The target is a GST N-terminal domain-containing protein from Streptomycetaceae.

Target sequence: MYPSKIVTAAVLAAATAATLATAGTATAAAARTGNQPVEVVRPGQVVDTGHGVDLQLNRTDRCLGTPVAWSCKSVVDGNQPPGTVSVQTQGDATGTVYSPLYIGSGKAARMTVTEDGVTYDVQVVTLPGSPGYATGWAWGAPQSDLNDIPQVTVFDRSGAVLAQS

Starting binder sequence: MRRVSRRDRFVVFVFDERGRLVLIDEGPFSLRDALRKARRVDREGLPAVIVREEDAEEFLAALR

Predicted starting complex, target first:
Amino acid sequence: MYPSKIVTAAVLAAATAATLATAGTATAAAARTGNQPVEVVRPGQVVDTGHGVDLQLNRTDRCLGTPVAWSCKSVVDGNQPPGTVSVQTQGDATGTVYSPLYIGSGKAARMTVTEDGVTYDVQVVTLPGSPGYATGWAWGAPQSDLNDIPQVTVFDRSGAVLAQS
Amino acid sequence: MRRVSRRDRFVVFVFDERGRLVLIDEGPFSLRDALRKARRVDREGLPAVIVREEDAEEFLAALR
Repeated sequence: MYPSKIVTAAVLAAATAATLATAGTATAAAARTGNQPVEVVRPGQVVDTGHGVDLQLNRTDRCLGTPVAWSCKSVVDGNQPPGTVSVQTQGDATGTVYSPLYIGSGKAARMTVTEDGVTYDVQVVTLPGSPGYATGWAWGAPQSDLNDIPQVTVFDRSGAVLAQS
Repeated sequence: MRRVSRRDRFVVFVFDERGRLVLIDEGPFSLRDALRKARRVDREGLPAVIVREEDAEEFLAALR
């Protein structure tokens, strides 16, 4: 069940008071979709995805979590086969983070996550050299029900699909 | 992640693929044993979350 399986972890924070922020007139700030550069990080470097959620990569594991709770997935134990992509989600009242994990020899340049007709561009993150995987993060709307399974697509620089869930 | 000492103890929460909690393994575990548990359940397609024992009740309450 691994190649197309979505790995989901639910973290529900205490309810927050609704705060209405009437957005200003910013028009072109909606999104830079597509061509985000791949971020190359050092092993163990903390990647701040926002909302108190961090992503960390090392040679053997990718970990996503908060200071209290974190989830790690091995990239070397064979549980996720090469040539496949999975996604981990975490969510609360402030939003949902999607963190795809592509394992394989391809050079991932772009990833998308699609859920309920909405497509999010992923900030792709990997290690230097040929680590055998790439991951990333994208924030979406808050979820109160985690029954949906997002679709993930991974592309190389030419736009060819390396993996799809 | 906060700094971890050898004496720290952990609980492992296991979820299904839809994000529903299916198991709380109260251990308590060393970090190494918690990671080993997480890898075992990951082989079965189940994500796991590692939480310090002292934070486990607050984490569980936040899920409800």

All structures and binding changes here are computed predictions, not laboratory measurements.

## Mutant 1: P47E

Problem: Binder Pro47, in strand 3, grazes target Thr8. Would binding suffer with P47E?

Solution: No, predicted binding improves greatly, and this mutant becomes the current lead. In a shifted pose, Glu47 packs against target Ile6 and Thr8 and hydrogen-bonds to Thr8, Ser71 and Gln88. Its carboxylate probably satisfies polar groups that proline cannot.

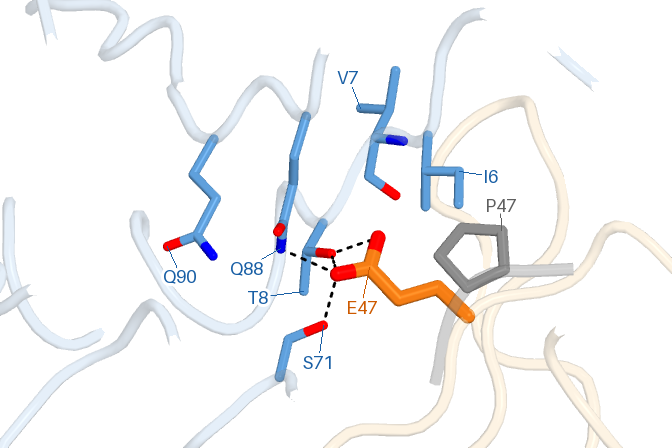
P47E near target Ile6, Thr8, Ser71 and Gln88, with the old side chain gray, the new orange and target residues blue. Only one of the repeated predictions is pictured each time, with dashes for its possible hydrogen bonds; some don't hold up in repeat predictions, and the text doesn't count them.

## Mutant 2: M1L and R43M

Problem: Binder Met1, in a loop, rests on target Trp70, and Arg43, in helix 1, on target Asn79. What do M1L and R43M do to the interaction?

Solution: They are predicted to loosen it and are dropped. Both contacts persist, Leu1 adds a backbone hydrogen bond with target Gln56, and binder Arg2 gains a salt bridge to target Asp54. These contacts do not explain the loss.

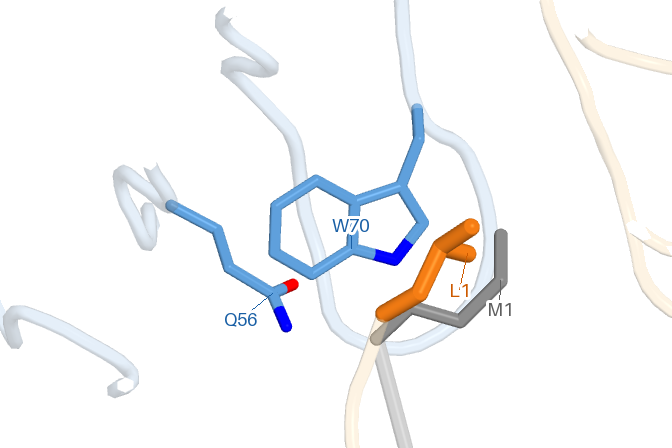
M1L beside target Gln56 and Trp70.

## Mutant 3: L63V

Problem: Binder Leu63, in helix 2, has no lasting target contact. Is L63V worthwhile?

Solution: Not for binding; little change is expected, so the lead stands. Val63 meets target Ala10, apparently too small a contact to matter.

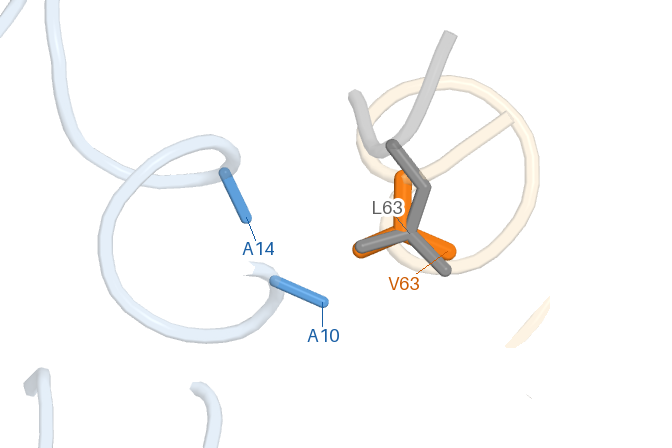
L63V near target Ala10 and Ala14.

## Mutant 4: F59W

Problem: Binder Phe59, in helix 2, lies against target Ala10 and Ala69. Does F59W undermine the current lead?

Solution: No, it keeps pace in the prediction, though it is not adopted. Trp59 covers target Val68 and Ala69, seemingly an even trade of hydrophobic contacts.

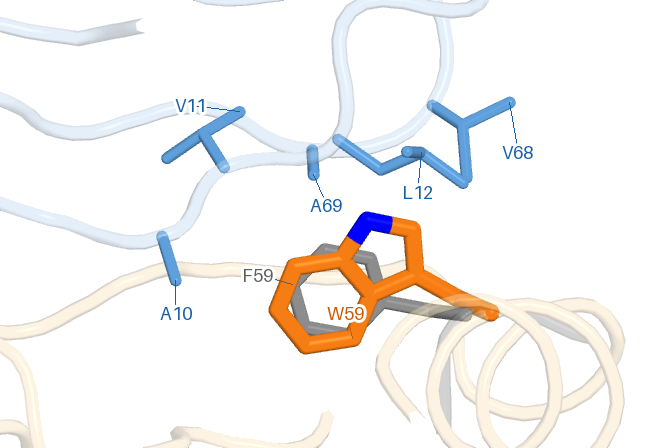
F59W among target Ala10, Val68 and Ala69.

## Mutant 5: L63M

Problem: Would binding suffer if the binder's unengaged Leu63 underwent L63M?

Solution: No, predicted binding holds steady, and Leu63 stays. Methionine finds no stable partner either, suggesting a peripheral position.

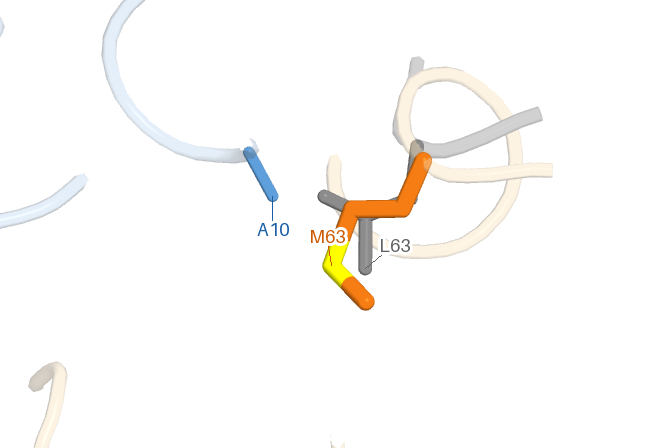
L63M near target Ala10.

## Mutant 6: D42R

Problem: Binder Asp42, in helix 1, forms a salt bridge with target Lys73 and a hydrogen bond with Asn79, close to the target's like-charged Asp77. What does D42R do to the interaction?

Solution: It sharply loosens the modelled interaction and is rejected. The binder sits differently, with Arg42 disengaged. A positive charge facing target Lys73 probably costs more than escaping repulsion from Asp77 repays.

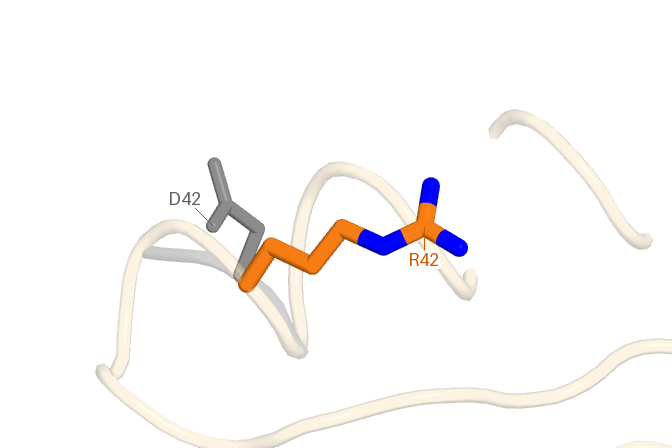
D42R, with the old binder laid onto the new pose and no target residue close enough to draw.

## Mutant 7: D55E

Problem: Binder Asp55, in helix 2, leans on target Val68. Is D55E worth making?

Solution: Not for binding, which is predicted to stay level; Asp55 remains. Glu55 makes the same contact, so the extra length seems immaterial.

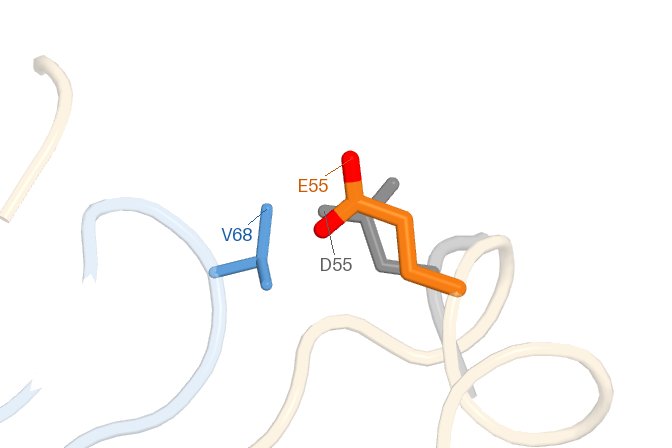
D55E beside target Val68.

## Mutant 8: D42E

Problem: Binder Asp42 links target Lys73 and Asn79. Does D42E undermine the current lead?

Solution: Yes, predicted binding falls steeply, and it is discarded. Glu42 keeps the salt bridge, but both it and binder Arg39 lose their hydrogen bonds to target Asn79. Charge alone appears insufficient: aspartate's shorter reach probably lets it serve both partners.

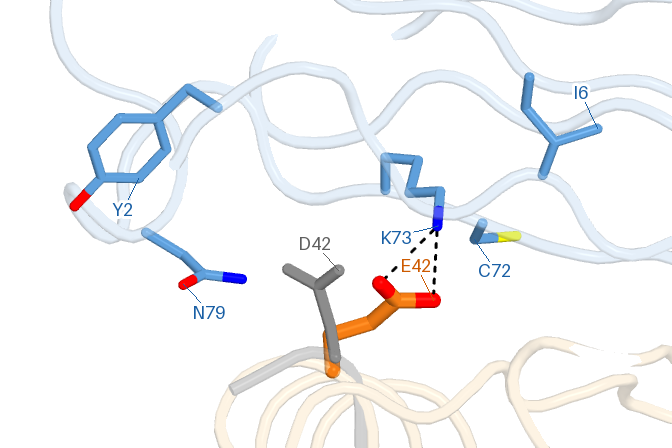
D42E near target Cys72, Lys73 and Asn79.

## Mutant 9: I50S and D55L

Problem: Binder Ile50, in strand 3, pairs backbones with target Trp70, while binder Asp55 touches target Val68. Would binding suffer with I50S and D55L?

Solution: Yes, predicted binding suffers badly, and neither is kept. Both contacts survive, and binder Ser50, Leu31 and Leu35 pack against target Trp70, so the contacts offer no clear cause. Losing a hydrophobic, strand-favoring isoleucine may matter, but neither substitution is tested alone.

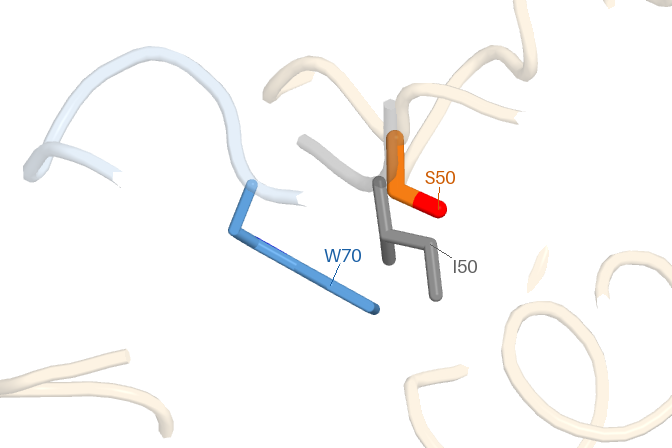
I50S beside target Trp70.

## Mutant 10: R2A

Problem: Binder Arg2, in a loop, brushes target Pro67 and Trp70. What does R2A do to the interaction?

Solution: Nothing notable is predicted, and the lead is unchanged. Ala2 has no regular partner, while binder Glu47 picks up target Val7. The arginine appears dispensable.

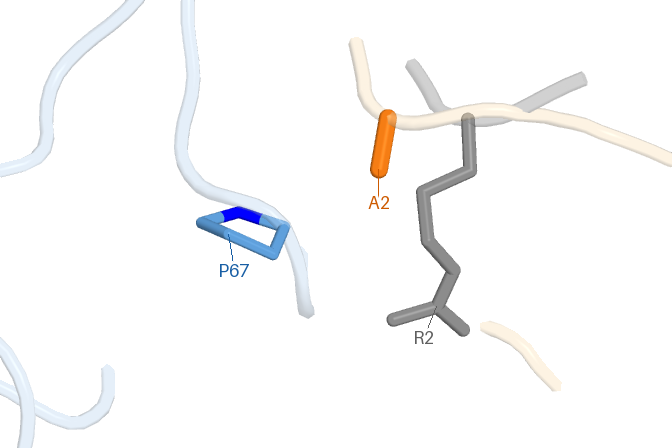
R2A near target Pro67.

## Mutant 11: L35E and D42I

Problem: In binder helix 1, Leu35 packs against target Cys72, and Asp42 holds target Lys73 and Asn79. Are L35E and D42I worthwhile?

Solution: Probably not; binding is predicted to fall heavily, so both are dropped. No reliable pose emerges from which to read contacts. A charge at a hydrophobic contact and a hydrocarbon at a polar one could each hurt.

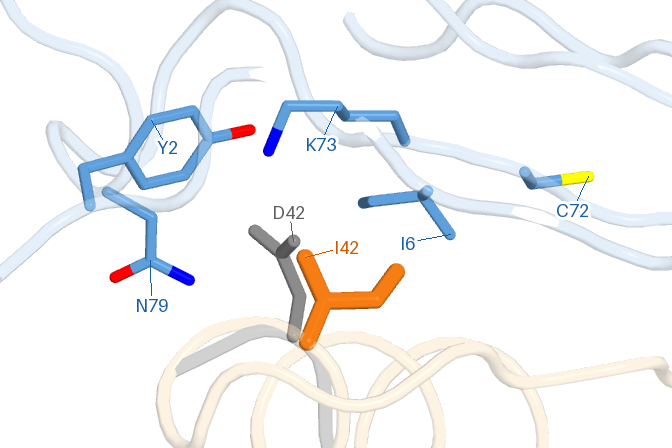
D42I laid onto the earlier pose, near target Cys72, Lys73 and Asn79.

## Mutant 12: D42W and A48Y

Problem: Binder Asp42 engages target Lys73 and Asn79, and binder Ala48, in strand 3, makes a backbone hydrogen bond with target Ser71. Do D42W and A48Y undermine the current lead?

Solution: Yes, severely in the prediction, and neither is retained. The binder's placement becomes uncertain. Lost charge, crowding by the rings, or both may be responsible.

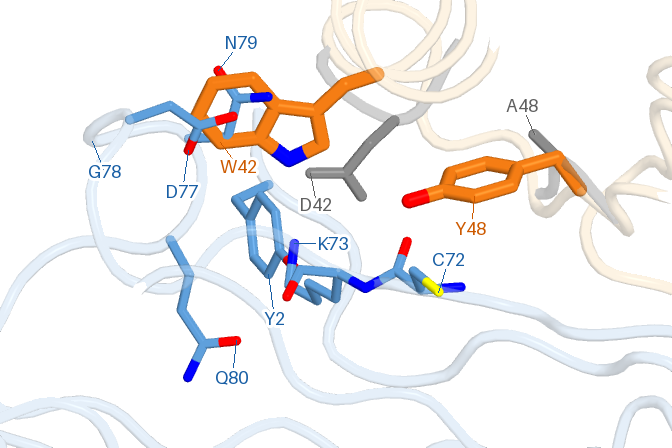
D42W and A48Y laid onto the earlier pose, near target Lys73, Asp77 and Asn79.

## Mutant 13: A48V

Problem: Binder Ala48 has a backbone hydrogen bond with target Ser71. Would binding suffer with A48V alone?

Solution: Yes, a large loss is predicted, so Ala48 stays. The bond survives, but the pose shifts. There is probably little room here for more than a methyl group.

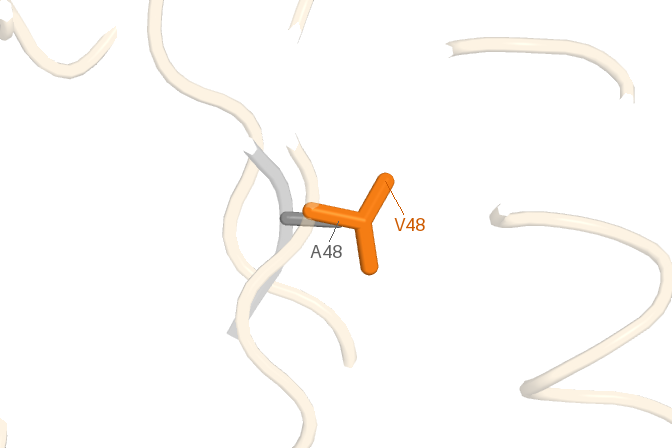
A48V, with no target residue close enough to draw.

## Mutant 14: L31Y and A61E

Problem: Binder Leu31, in helix 1, and Ala61, in helix 2, make no consistent target contact. What do L31Y and A61E do to the interaction?

Solution: They greatly tighten the modelled interaction, and both join the current lead. Tyr31 packs against and hydrogen-bonds to target Trp70, while binder Met1 gains packing with target Asp54 and Leu55. Glu61 remains unengaged, making tyrosine the likelier contributor, though this pair cannot establish that.

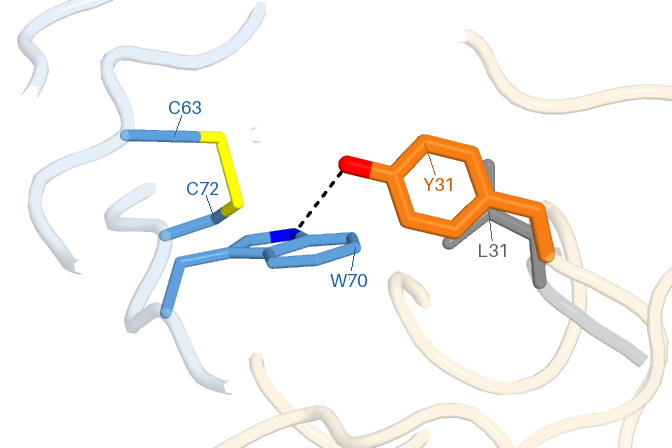
L31Y near target Cys63, Trp70 and Cys72.

## Mutant 15: R2P and D16N

Problem: In the binder's loops, Arg2 now rests on target Pro67, and Asp16 lacks a steady target partner. Are R2P and D16N worth making?

Solution: Not for binding; no real change is expected, and neither is adopted. Pro2 meets target Pro67 and Trp70, Asn16 skims target Val7, and binder Asp55 leaves target Val68. These small changes may cancel.

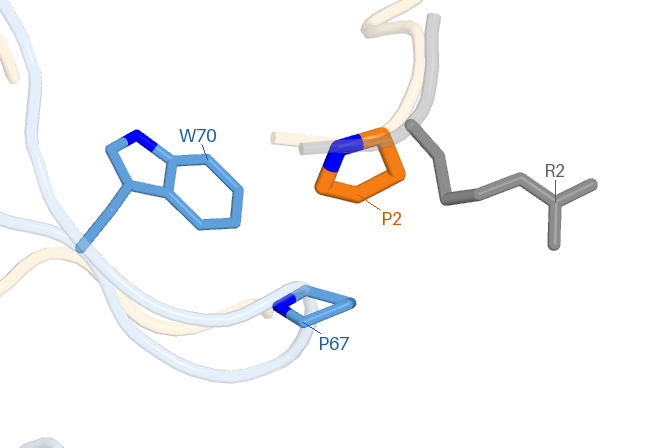
R2P beside target Pro67 and Trp70.

## Mutant 16: Y31V

Problem: Binder Tyr31 grips target Trp70 through packing and a hydrogen bond. Does Y31V undermine the current lead?

Solution: Yes, predicted binding drops sharply, so Tyr31 stays. Val31 makes no lasting contact, and binder Met1 loses target Asp54 and Leu55. Since Glu61 is still present, this points to tyrosine as the support for both patches.

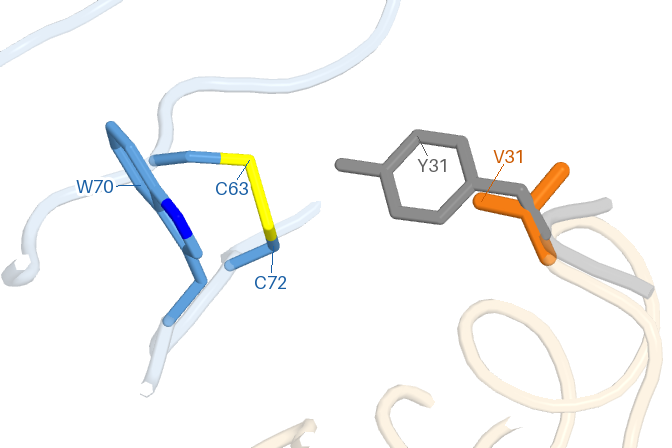
Y31V near target Cys63, Trp70 and Cys72.

## Mutant 17: R39M and A48I

Problem: Binder Arg39, in helix 1, has a salt bridge to target Asp61, packing with Ser74 and a backbone hydrogen bond with Asn79; binder Ala48 bonds to target Ser71. Would binding suffer with R39M and A48I?

Solution: Yes, predicted binding suffers greatly, and both are rejected. In a different pose, Met39 grazes target Pro3 and Ile6, and Ile48 pairs backbones with target Lys5 and Val7. Given A48V, bulk at position 48 could suffice, though R39M may contribute.

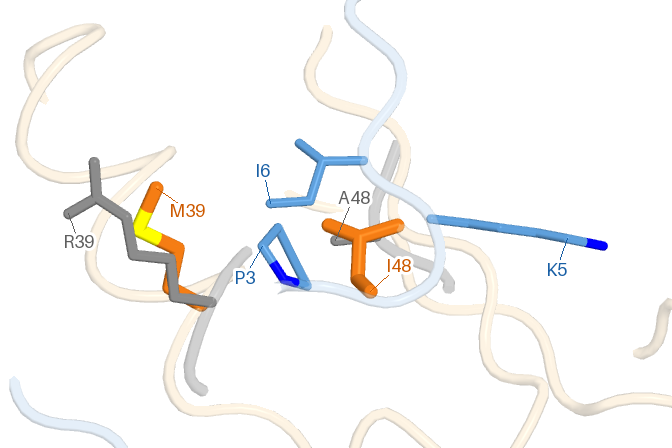
R39M and A48I near target Pro3, Lys5 and Ile6, with the old binder laid onto the new pose.

## Mutant 18: Y31R and D55E

Problem: Binder Tyr31 holds target Trp70, and binder Asp55 touches target Val68. What do Y31R and D55E do to the interaction?

Solution: They are predicted to loosen it greatly and are discarded. Glu55 keeps its contact, but Arg31 disengages and binder Met1 again loses target Asp54 and Leu55. D55E alone was neutral earlier, so losing tyrosine is the probable cause.

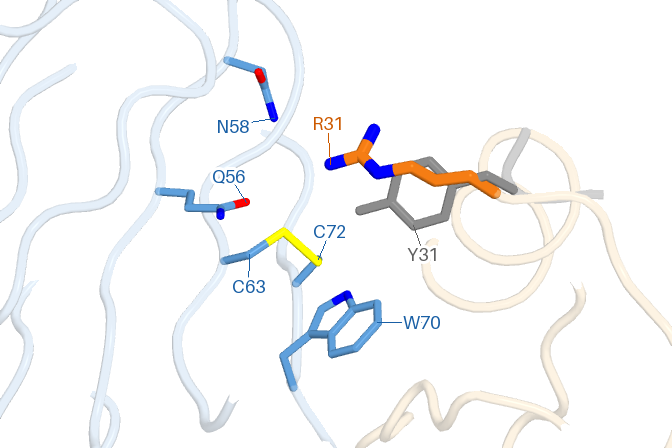
Y31R near target Gln56, Cys63 and Trp70.

## Mutant 19: R39Y

Problem: Binder Arg39 contacts target Asp61, Ser74 and Asn79. Is R39Y worthwhile?

Solution: Not for binding; about the same strength is expected, and Arg39 stays. Tyr39 hydrogen-bonds to target Asp61 and packs against it and Ser74, while binder Asp42 no longer sits close to target Asp77. Together these may offset the lost salt bridge.

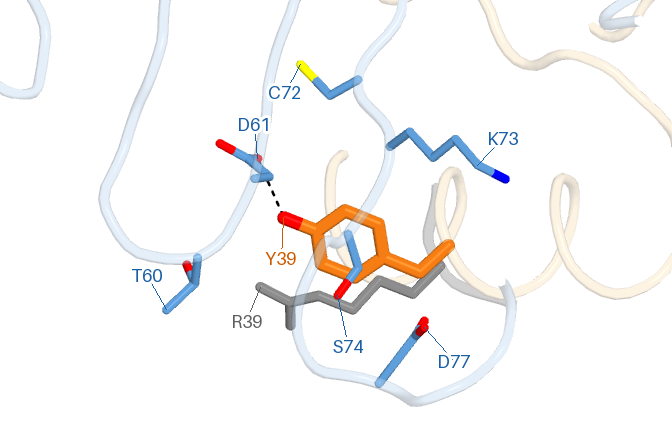
R39Y among target Asp61, Ser74 and Asp77.

## What the target wants

The best design carries L31Y, P47E and A61E, and is predicted to bind far better than the start, with a confidently modelled interface.

Final binder sequence: MRRVSRRDRFVVFVFDERGRLVLIDEGPFSYRDALRKARRVDREGLEAVIVREEDAEEFLEALR

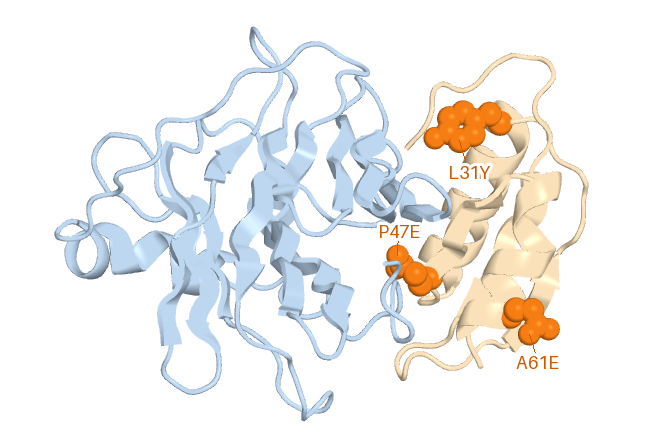
The final complex, with the target pale blue, the binder pale orange and the side chains changed by L31Y, P47E and A61E as orange spheres.

The predictions favor a binder whose strand 3 runs along target Ala69 to Ser71, with a small Ala48 and with Ile50 paired to target Trp70. Around that tryptophan they favor binder Tyr31, offering both a ring and a hydrogen bond, alongside hydrophobic Met1 and Phe10. Two binder acids appear to anchor the polar contacts: Glu47 reaches target Ser71 and Gln88, and the shorter Asp42 fits target Lys73 and Asn79.

The predictions disfavor enlarging binder Ala48, lengthening Asp42 or reversing its charge, and exchanging Tyr31 for valine or arginine. Keeping binder Leu35 and Ile50 hydrophobic looks prudent, though that evidence comes only from paired substitutions. Binder positions 2, 59 and 63 tolerate the substitutions tried, as position 39 does tyrosine and position 55 glutamate, without predicted gain.